# Swapping side chains in a minibinder against ScpB

The target was segregation and condensation protein B (ScpB) from Eubacteriales, a partner of the SMC proteins that organize bacterial chromosomes. The site was a largely helical surface bordered by a loop near the target's C-terminus.

Target sequence: MLDQKTIEGIIEAMLFVHGDPLPLSKICEAIGMDESSVYAILESMMKKYSASDRGIQLRKIKDSYQFCTKQEYASYVSKIYVKHISQTLSNAAFETLAIIAYNEPVTKATIEQIRGVSSDSSVTKLLERNLIREAGKLDAPGRPVLYETTEEFLRCFGLSSLDELPPVDTLLNADKK

Starting binder, 63 residues with two helices: PPGKLVLRPGETPEQLQDRIADHRDWLEEQFDEMLEKKGIIFGRRERRERREERRRRRRERRQ

Here is the predicted structure of the unmutated complex.
Amino acid sequence: MLDQKTIEGIIEAMLFVHGDPLPLSKICEAIGMDESSVYAILESMMKKYSASDRGIQLRKIKDSYQFCTKQEYASYVSKIYVKHISQTLSNAAFETLAIIAYNEPVTKATIEQIRGVSSDSSVTKLLERNLIREAGKLDAPGRPVLYETTEEFLRCFGLSSLDELPPVDTLLNADKK
Amino acid sequence: PPGKLVLRPGETPEQLQDRIADHRDWLEEQFDEMLEKKGIIFGRRERRERREERRRRRRERRQ
């Protein structure tokens, strides 16, 4: 029989290594404990982290739990994380990416026709980030390159497939879910 | 993918740009949600607020 201090340490280690939200059911299965007991311990841990002077908190997302940084430290966290975000995208690059995702395989000329502006720098950036790739050449004069999204695009945007993109004929509105 | 993001019959170029902006903002939102799932909280409130303001202005123009 494990005491509560040991169980909290086990949960802490599992959440740290996992990184993503971890379902209560999986925590229970791993420890061999019932959901009501593990839930009570997790709620106690959430209170401890919320009240502590530590830089992280334990949050609940539906039936899952995750460590995250505290919002009050966001400005400090962003100073370090900015080096990783140096690979983030501009609005122009997000526009170009959306057009490619819906119209692939697509040429740069078609992207520019749809956007109404040059997309050279956006296409270059997306290639560098491995979010798009060359998908062959169009059988037309000049044999222009065709572009398509990659599996890295799907992973970065949390999509299982392009079928999860919202319908193009429907304007997105405030009702987002 | 669910359709082509191109100019439609009867659509103005401005209306197409609004649809592109809607889908751009949706992608940005998915990207931010993936960062949040990694437990990283930074600038997200400000970006969400700017994104919602852009969406509001587009809806108002469509009326």

All structures and outcomes here came from computer predictions of the interface, not from measurements. Each step made a few swaps in the best binder so far, called the reference, and was compared with it.

## Step 1: R8Y, D22E and W26F

Binder Arg8 formed a salt bridge with target Asp169, and binder Asp22 hydrogen-bonded to the backbone of target Leu172. Binder Trp26 lay against target Leu159, Leu165, Pro166 and Leu172.

The predicted binding outlook was strongly negative. Tyr8 and Glu22 only grazed the target, while Phe26 kept just target Pro166. The smaller ring probably underfilled a hydrophobic patch, though the lost polar bonds may also have mattered.

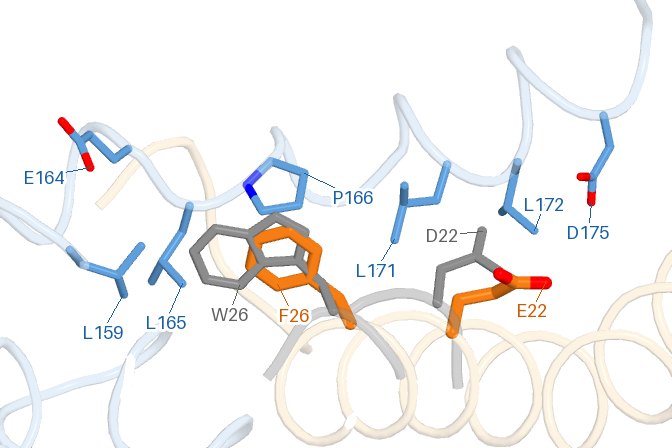
W26F and D22E near target Leu159, Leu165, Pro166 and Leu172, with old side chains gray, new ones orange and target residues blue. Here and below, any dashes link polar atoms that lie close in one sampled model; the description keeps to bonds found in a majority of the models.

## Step 2: R19Y and F42I

Binder Arg19 bonded to the target's Val168 backbone and touched its Leu171. Binder Phe42 rested on target Ser78 and Tyr81.

Modelled engagement with the target faded sharply. Binder Tyr19 lost the hydrogen bond, binder Ile42 lost target Tyr81, and the pose shifted. Tyrosine perhaps could not reproduce arginine's flexible reach to the backbone.

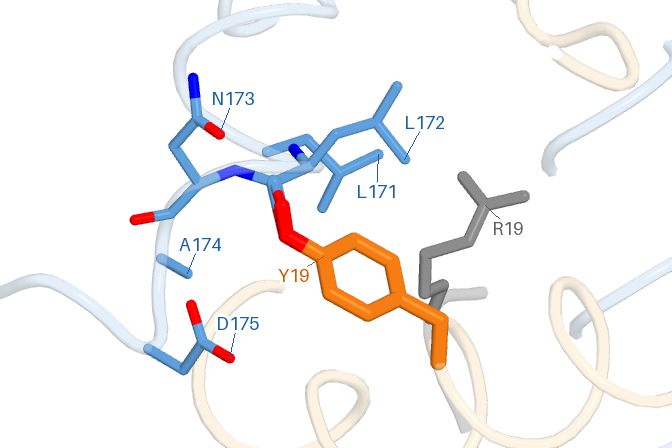
R19Y near target Leu171 and Leu172, with the old binder overlaid on the new pose.

## Step 3: L5A, I40W and R62F

Binder Leu5 nestled among target Ile99, Tyr102 and Val168. Binder Ile40 and Arg62 touched target Tyr81 and Leu171, respectively.

Modelled in complex, this variant seemed a much weaker binder. Ala5 kept only its backbone bond to target Asn103, and neither new aromatic ring found a firm contact. Lost packing at any of these positions could explain the decline.

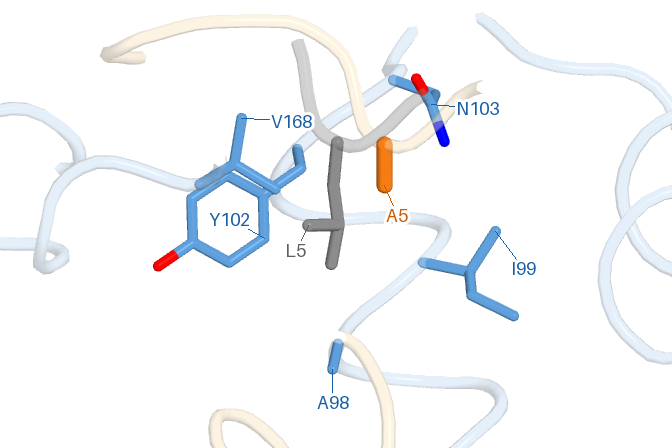
L5A beside target Ile99, Tyr102, Asn103 and Val168.

## Step 4: K38Q and I41T

Binder Lys38 formed a salt bridge with target Asp20. Binder Ile41 touched target Cys68 and Gln71, and its backbone bonded to target Thr69.

This variant was expected to bind more tightly, and it became the reference. Both new residues merely brushed the target, and neighboring polar bonds disappeared too, so the contacts did not explain the gain.

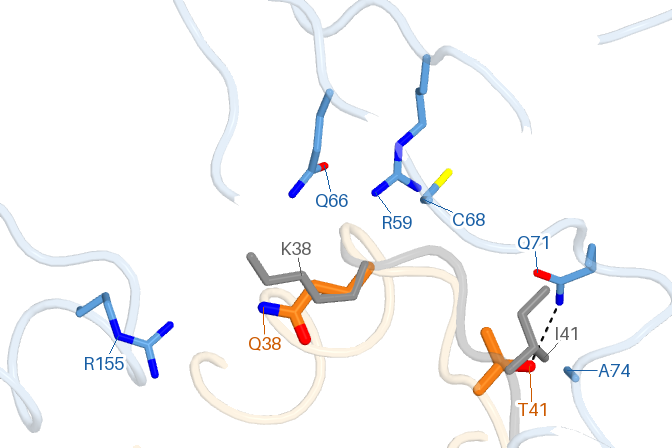
I41T and K38Q near target Gln66, Cys68 and Ala74, with the old binder overlaid on the new pose.

## Step 5: L5Y and F31T

Binder Leu5 now touched target Ala98, Ile99, Tyr102 and Val168, while binder Phe31 met target Phe94 and Phe157.

Predicted affinity fell steeply. Binder Tyr5 traded target Ala98 for Ile114, and binder Thr31 lost target Phe94. Small, polar threonine probably suited this aromatic surface poorly, although the bulkier tyrosine may have shared the blame.

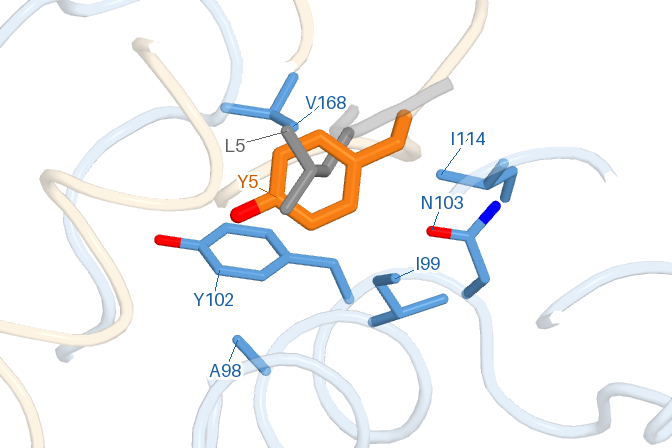
L5Y among target Ile99, Tyr102, Ile114 and Val168.

## Step 6: F31Y, Q38R and F42Y

Binder Phe31 lay against target Phe94 and Phe157, binder Gln38 skimmed target Gln66 and Thr69, and binder Phe42 touched target Ser78 and Ile85.

Binding was predicted to be essentially untouched, and the reference stayed. Binder Tyr31 kept both aromatic partners and hydrogen-bonded to target Arg129. Binder Arg38 made only glancing contacts, and Tyr42 lost target Ile85. Keeping a ring at position 31 plausibly preserved its packing.

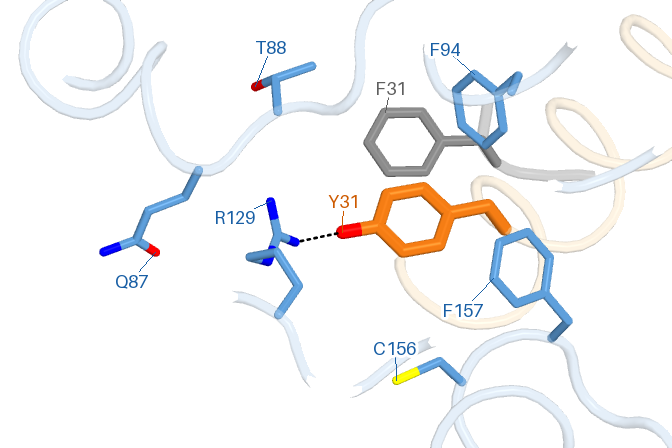
F31Y with target Phe94, Arg129 and Phe157.

## Step 7: L27M, E29W and T41N

Binder Leu27 sat among target Leu97, Ala98, Phe153 and Phe157. Binder Glu29 had no stable partner, and Thr41 grazed target Ala74.

The computed outlook for binding was negative. Binder Met27 exchanged target Leu97 for Phe94, binder Trp29 remained unengaged, and Asn41 hydrogen-bonded with target Thr69. Flexible methionine may have fitted the hydrophobic pocket less well than leucine.

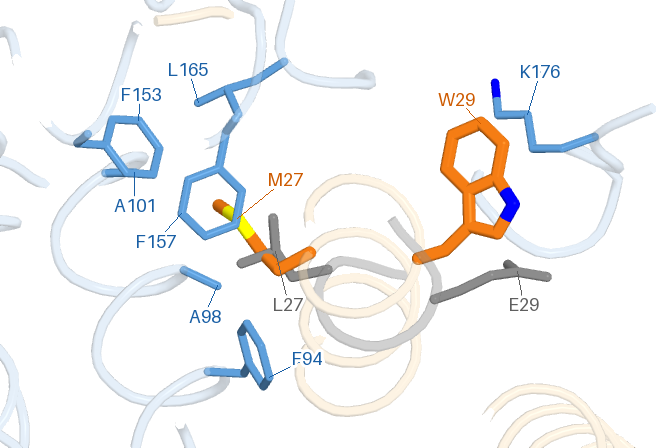
L27M and E29W with target Phe94, Ala98, Phe153 and Phe157.

## Step 8: P1M and G39W

Binder Pro1 rested against target Tyr102 and Leu162, while binder Gly39 lightly touched target Arg59, Thr69 and Ala74.

Predicted engagement weakened greatly. Binder Met1 lost proline's partners, binder Trp39 reached target Cys68, and the binder moved. Proline restricts a backbone and glycine frees it, so either swap might have reshaped its loop.

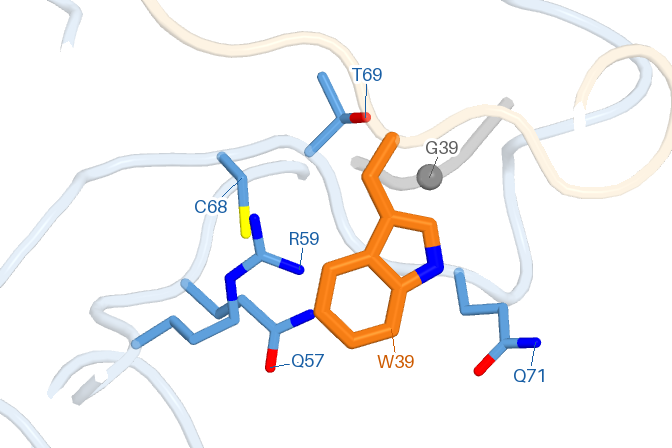
G39W near target Arg59, Cys68 and Thr69.

## Step 9: R8Q, F42E and R44L

Binder Arg8 formed a salt bridge with target Asp169, binder Phe42 touched target Ser78 and Ile85, and binder Arg44 had no lasting contact.

The modelled variant appeared to be a stronger binder and became the reference. Glu42 formed a salt bridge with target Lys83, while binder Gln8 gave up its bridge and Leu44 stayed free. Binder Phe31 also gained target Ile85 and Ser86. The new charge pair and extra packing may have helped, but no swap was tested alone.

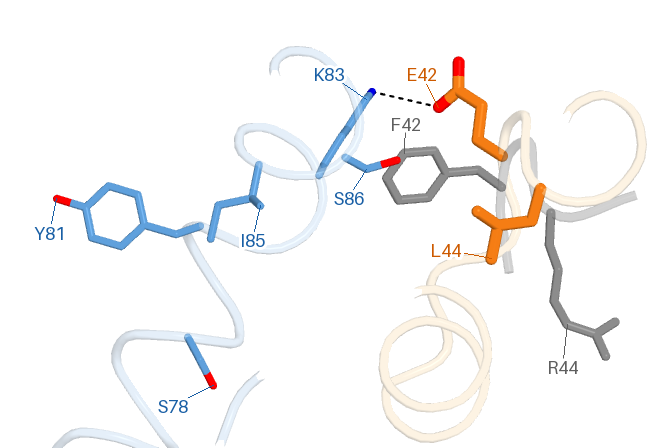
F42E and R44L with target Ser78, Lys83 and Ile85.

## Step 10: D22F and E28S

Binder Asp22 touched target Leu172 and bonded to its backbone, and binder Glu28 leaned on target Phe94.

This variant was expected to bind far more weakly than the reference. Binder Phe22 met target Pro166, Thr170 and Leu171 in a shifted pose, while binder Ser28 still touched target Phe94. Nonpolar contact apparently could not replace aspartate's hydrogen bond, though serine may also have loosened the helix.

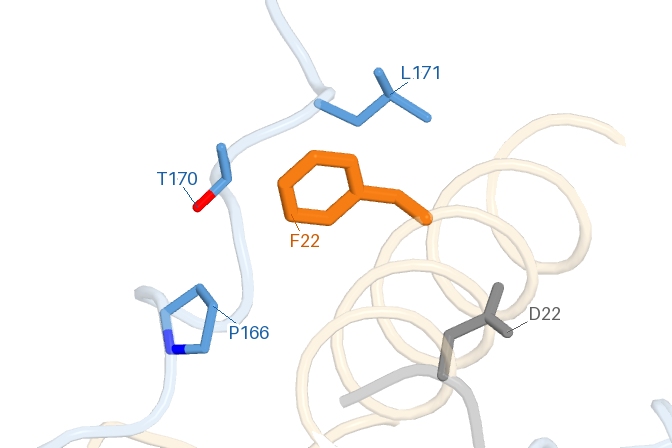
D22F near target Pro166, Thr170 and Leu171, with the old binder overlaid on the new pose.

## Step 11: H23I and M34T

Binder His23 hydrogen-bonded to target Tyr102 and touched target Pro166, Val168 and Leu172. Binder Met34 covered target Cys156, Phe157 and Gly158.

Predicted affinity stayed about the same, and the swaps were not kept. In an altered pose, binder Ile23 lay against target Ala98 and Tyr102, and binder Thr34 bonded to the target's Cys156 backbone. These contacts possibly offset those lost.

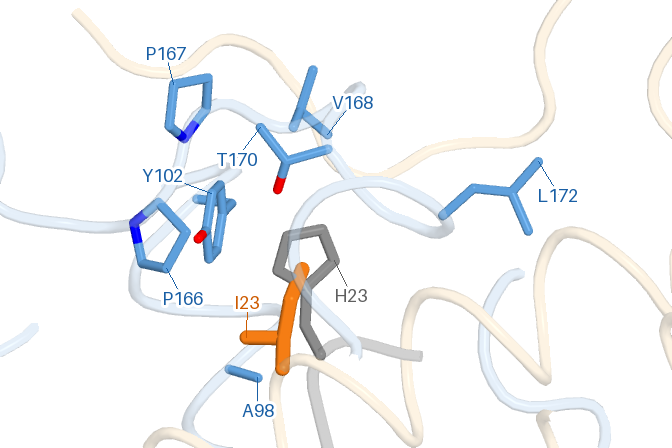
H23I with target Ala98, Tyr102, Pro166 and Val168.

## Step 12: Q17W, Q30I and M34H

Binder Gln17 bonded to the target's Ile114 backbone, binder Gln30 grazed target Phe157, and binder Met34 spanned target Cys156 to Gly158.

Binding was predicted to be badly compromised. Binder Trp17 and Ile30 settled against target Arg115 and Phe157, respectively, while binder His34 kept only target Cys156. Binder positions 17 and 19 both lost their bonds to the target backbone, which perhaps outweighed the added packing.

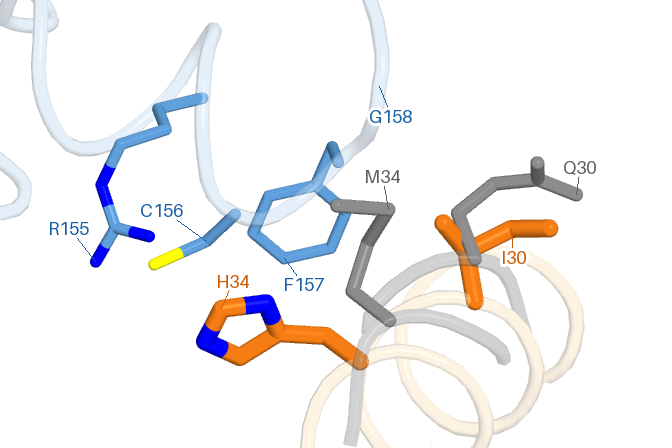
M34H and Q30I beside target Cys156, Phe157 and Gly158.

## Step 13: G3Y, D22H and R47T

Binder Gly3 skimmed target Tyr102 and Val168. Binder Asp22 and Arg47 bonded to the target backbone at Leu172 and Ser86, respectively.

The modelled binding outlook was very poor. Binder Tyr3 leaned on target Val168, but binder His22 and Thr47 held no stable contacts, and the pose changed. As in the earlier Asp22 swaps, losing the backbone bond was a plausible contributor.

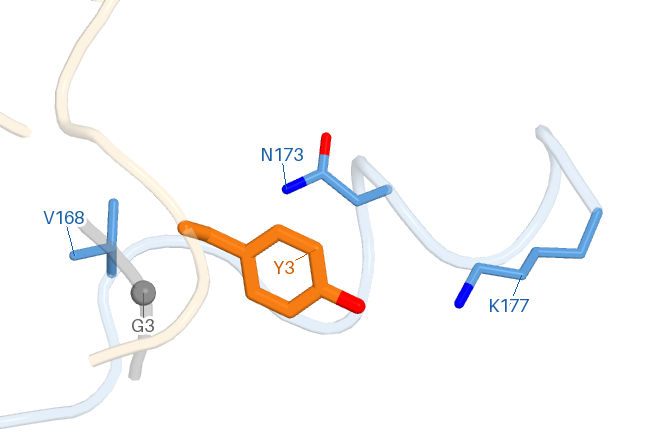
G3Y with target Val168, Asn173 and Lys177.

## Step 14: R47I and R58Y

Binder Arg47 hydrogen-bonded to the target's Ser86 backbone, whereas binder Arg58 had no regular partner.

Computed engagement dropped markedly. Binder Ile47 touched target Ile85 and Thr88, binder Tyr58 remained free, and binder Phe31 lost target Ile85 and Ser86. Like threonine, isoleucine failed to keep the backbone bond, suggesting that position 47 needed a long hydrogen-bond donor.

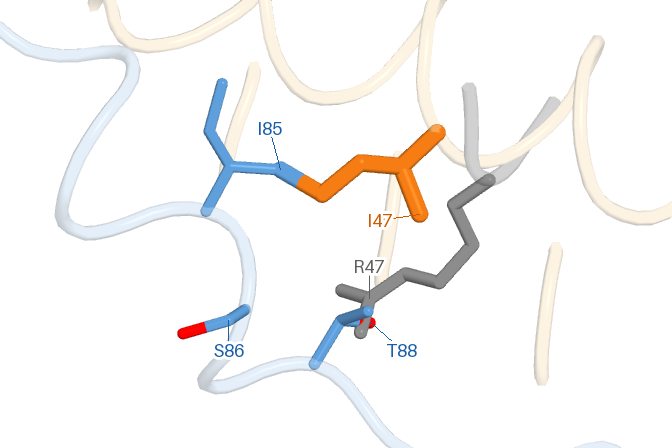
R47I near target Ile85, Ser86 and Thr88, with the old binder overlaid on the new pose.

## Step 15: G3L and F31Q

Binder Gly3 brushed target Tyr102 and Val168, while binder Phe31 was surrounded by target Ile85, Ser86, Phe94, Cys156 and Phe157.

In the modelled complex, the variant looked like a weaker binder. Leu3 rested on target Val168, but binder Gln31 retained only target Phe157. As with threonine, a polar side chain without a ring seemed unable to fill this space.

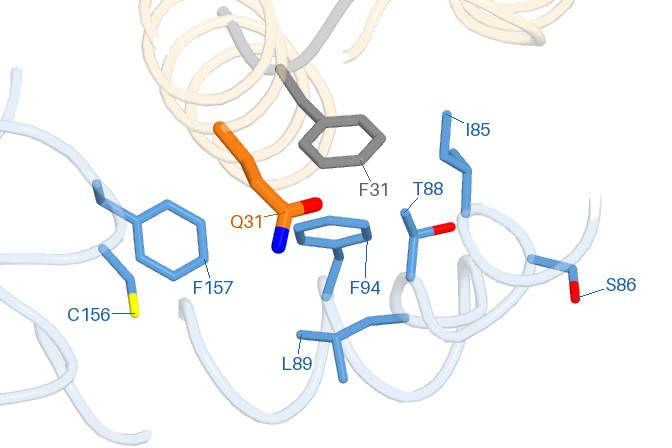
F31Q among target Ile85, Ser86, Phe94 and Phe157.

## Step 16: K4R, L27V and L35F

Binder Lys4 touched target Asn103, and binder Leu35 met target Val82 and Ser86. Binder Leu27 occupied the pocket lined by target Leu97, Ala98, Phe153 and Phe157.

Far weaker binding was expected of this variant. It could not be placed reliably on the target, so its contacts offered no explanation. Valine may have been too short for the pocket, or phenylalanine too bulky at position 35.

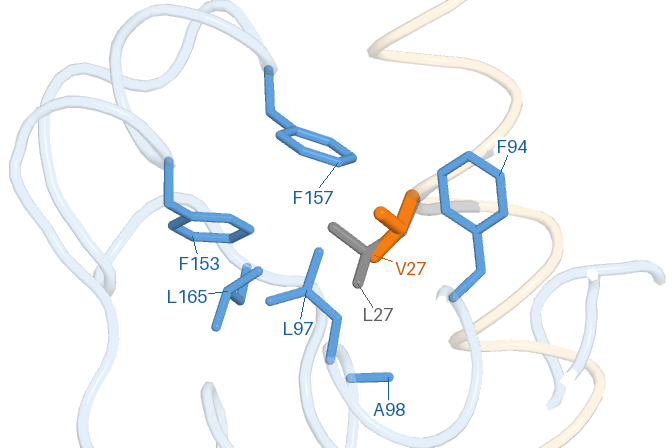
L27V near target Leu97, Ala98, Phe153 and Phe157, with the variant overlaid on the earlier design's pose.

## Step 17: E42D and R58H

Binder Glu42 formed a salt bridge with target Lys83, and binder Arg58 lacked a consistent contact.

Predicted affinity went down. Binder Asp42 kept the bridge and His58 stayed unengaged, so the contacts left the decline unexplained. Aspartate's shorter reach might have made the pairing less favorable.

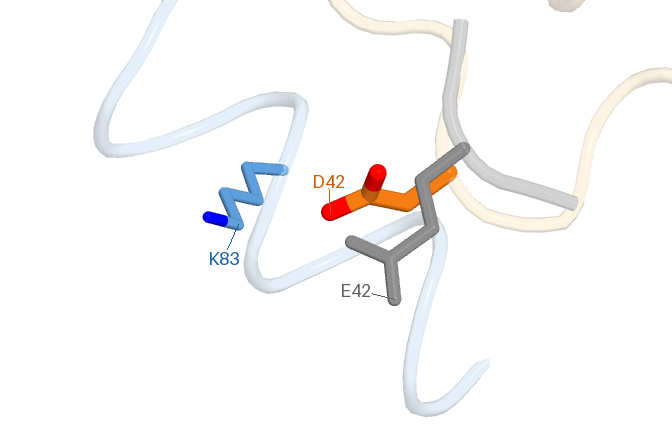
E42D beside target Lys83.

## The resulting design

The best design came from step 9, combining R8Q, F42E and R44L with the earlier K38Q and I41T. It was predicted to bind far better than the start, with a confidently modelled interface.

Final sequence: PPGKLVLQPGETPEQLQDRIADHRDWLEEQFDEMLEKQGITEGLRERRERREERRRRRRERRQ

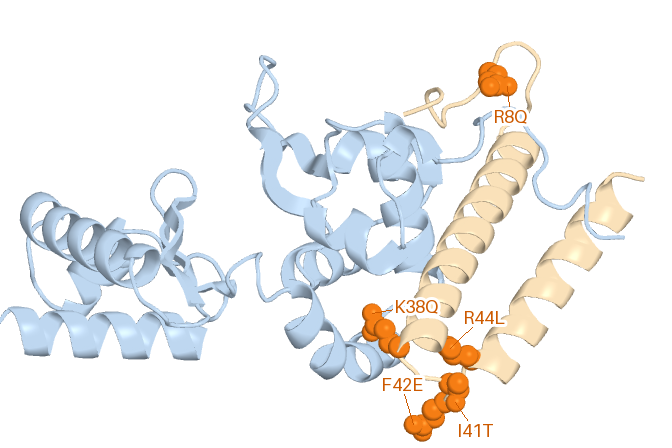
The final complex, with the target pale blue, the binder pale orange and side chains that differ from the start as orange spheres.

## What this target wants from a binder

Because swaps always came in groups, each position's preferences remain inferences. The predictions favored a hydrophobic face on the binder's first helix: Trp26 against target Leu159, Leu165 and Pro166, leucine at position 27 beside target Phe153, and an aromatic ring at position 31 against target Phe94 and Phe157. Binder Pro1, Pro2 and Leu5 extended that packing around target Tyr102.

Around this core, the predictions favored binder Gln17, Arg19, Asp22 and Arg47, all bonding to the target backbone, and glutamate at position 42 facing target Lys83. Binder positions 38 and 41 accepted neutral polar residues, and H23I with M34T was tolerated. The predictions argued against shrinking the core side chains or trading the backbone-binding residues for hydrophobic bulk, even where that created new contacts.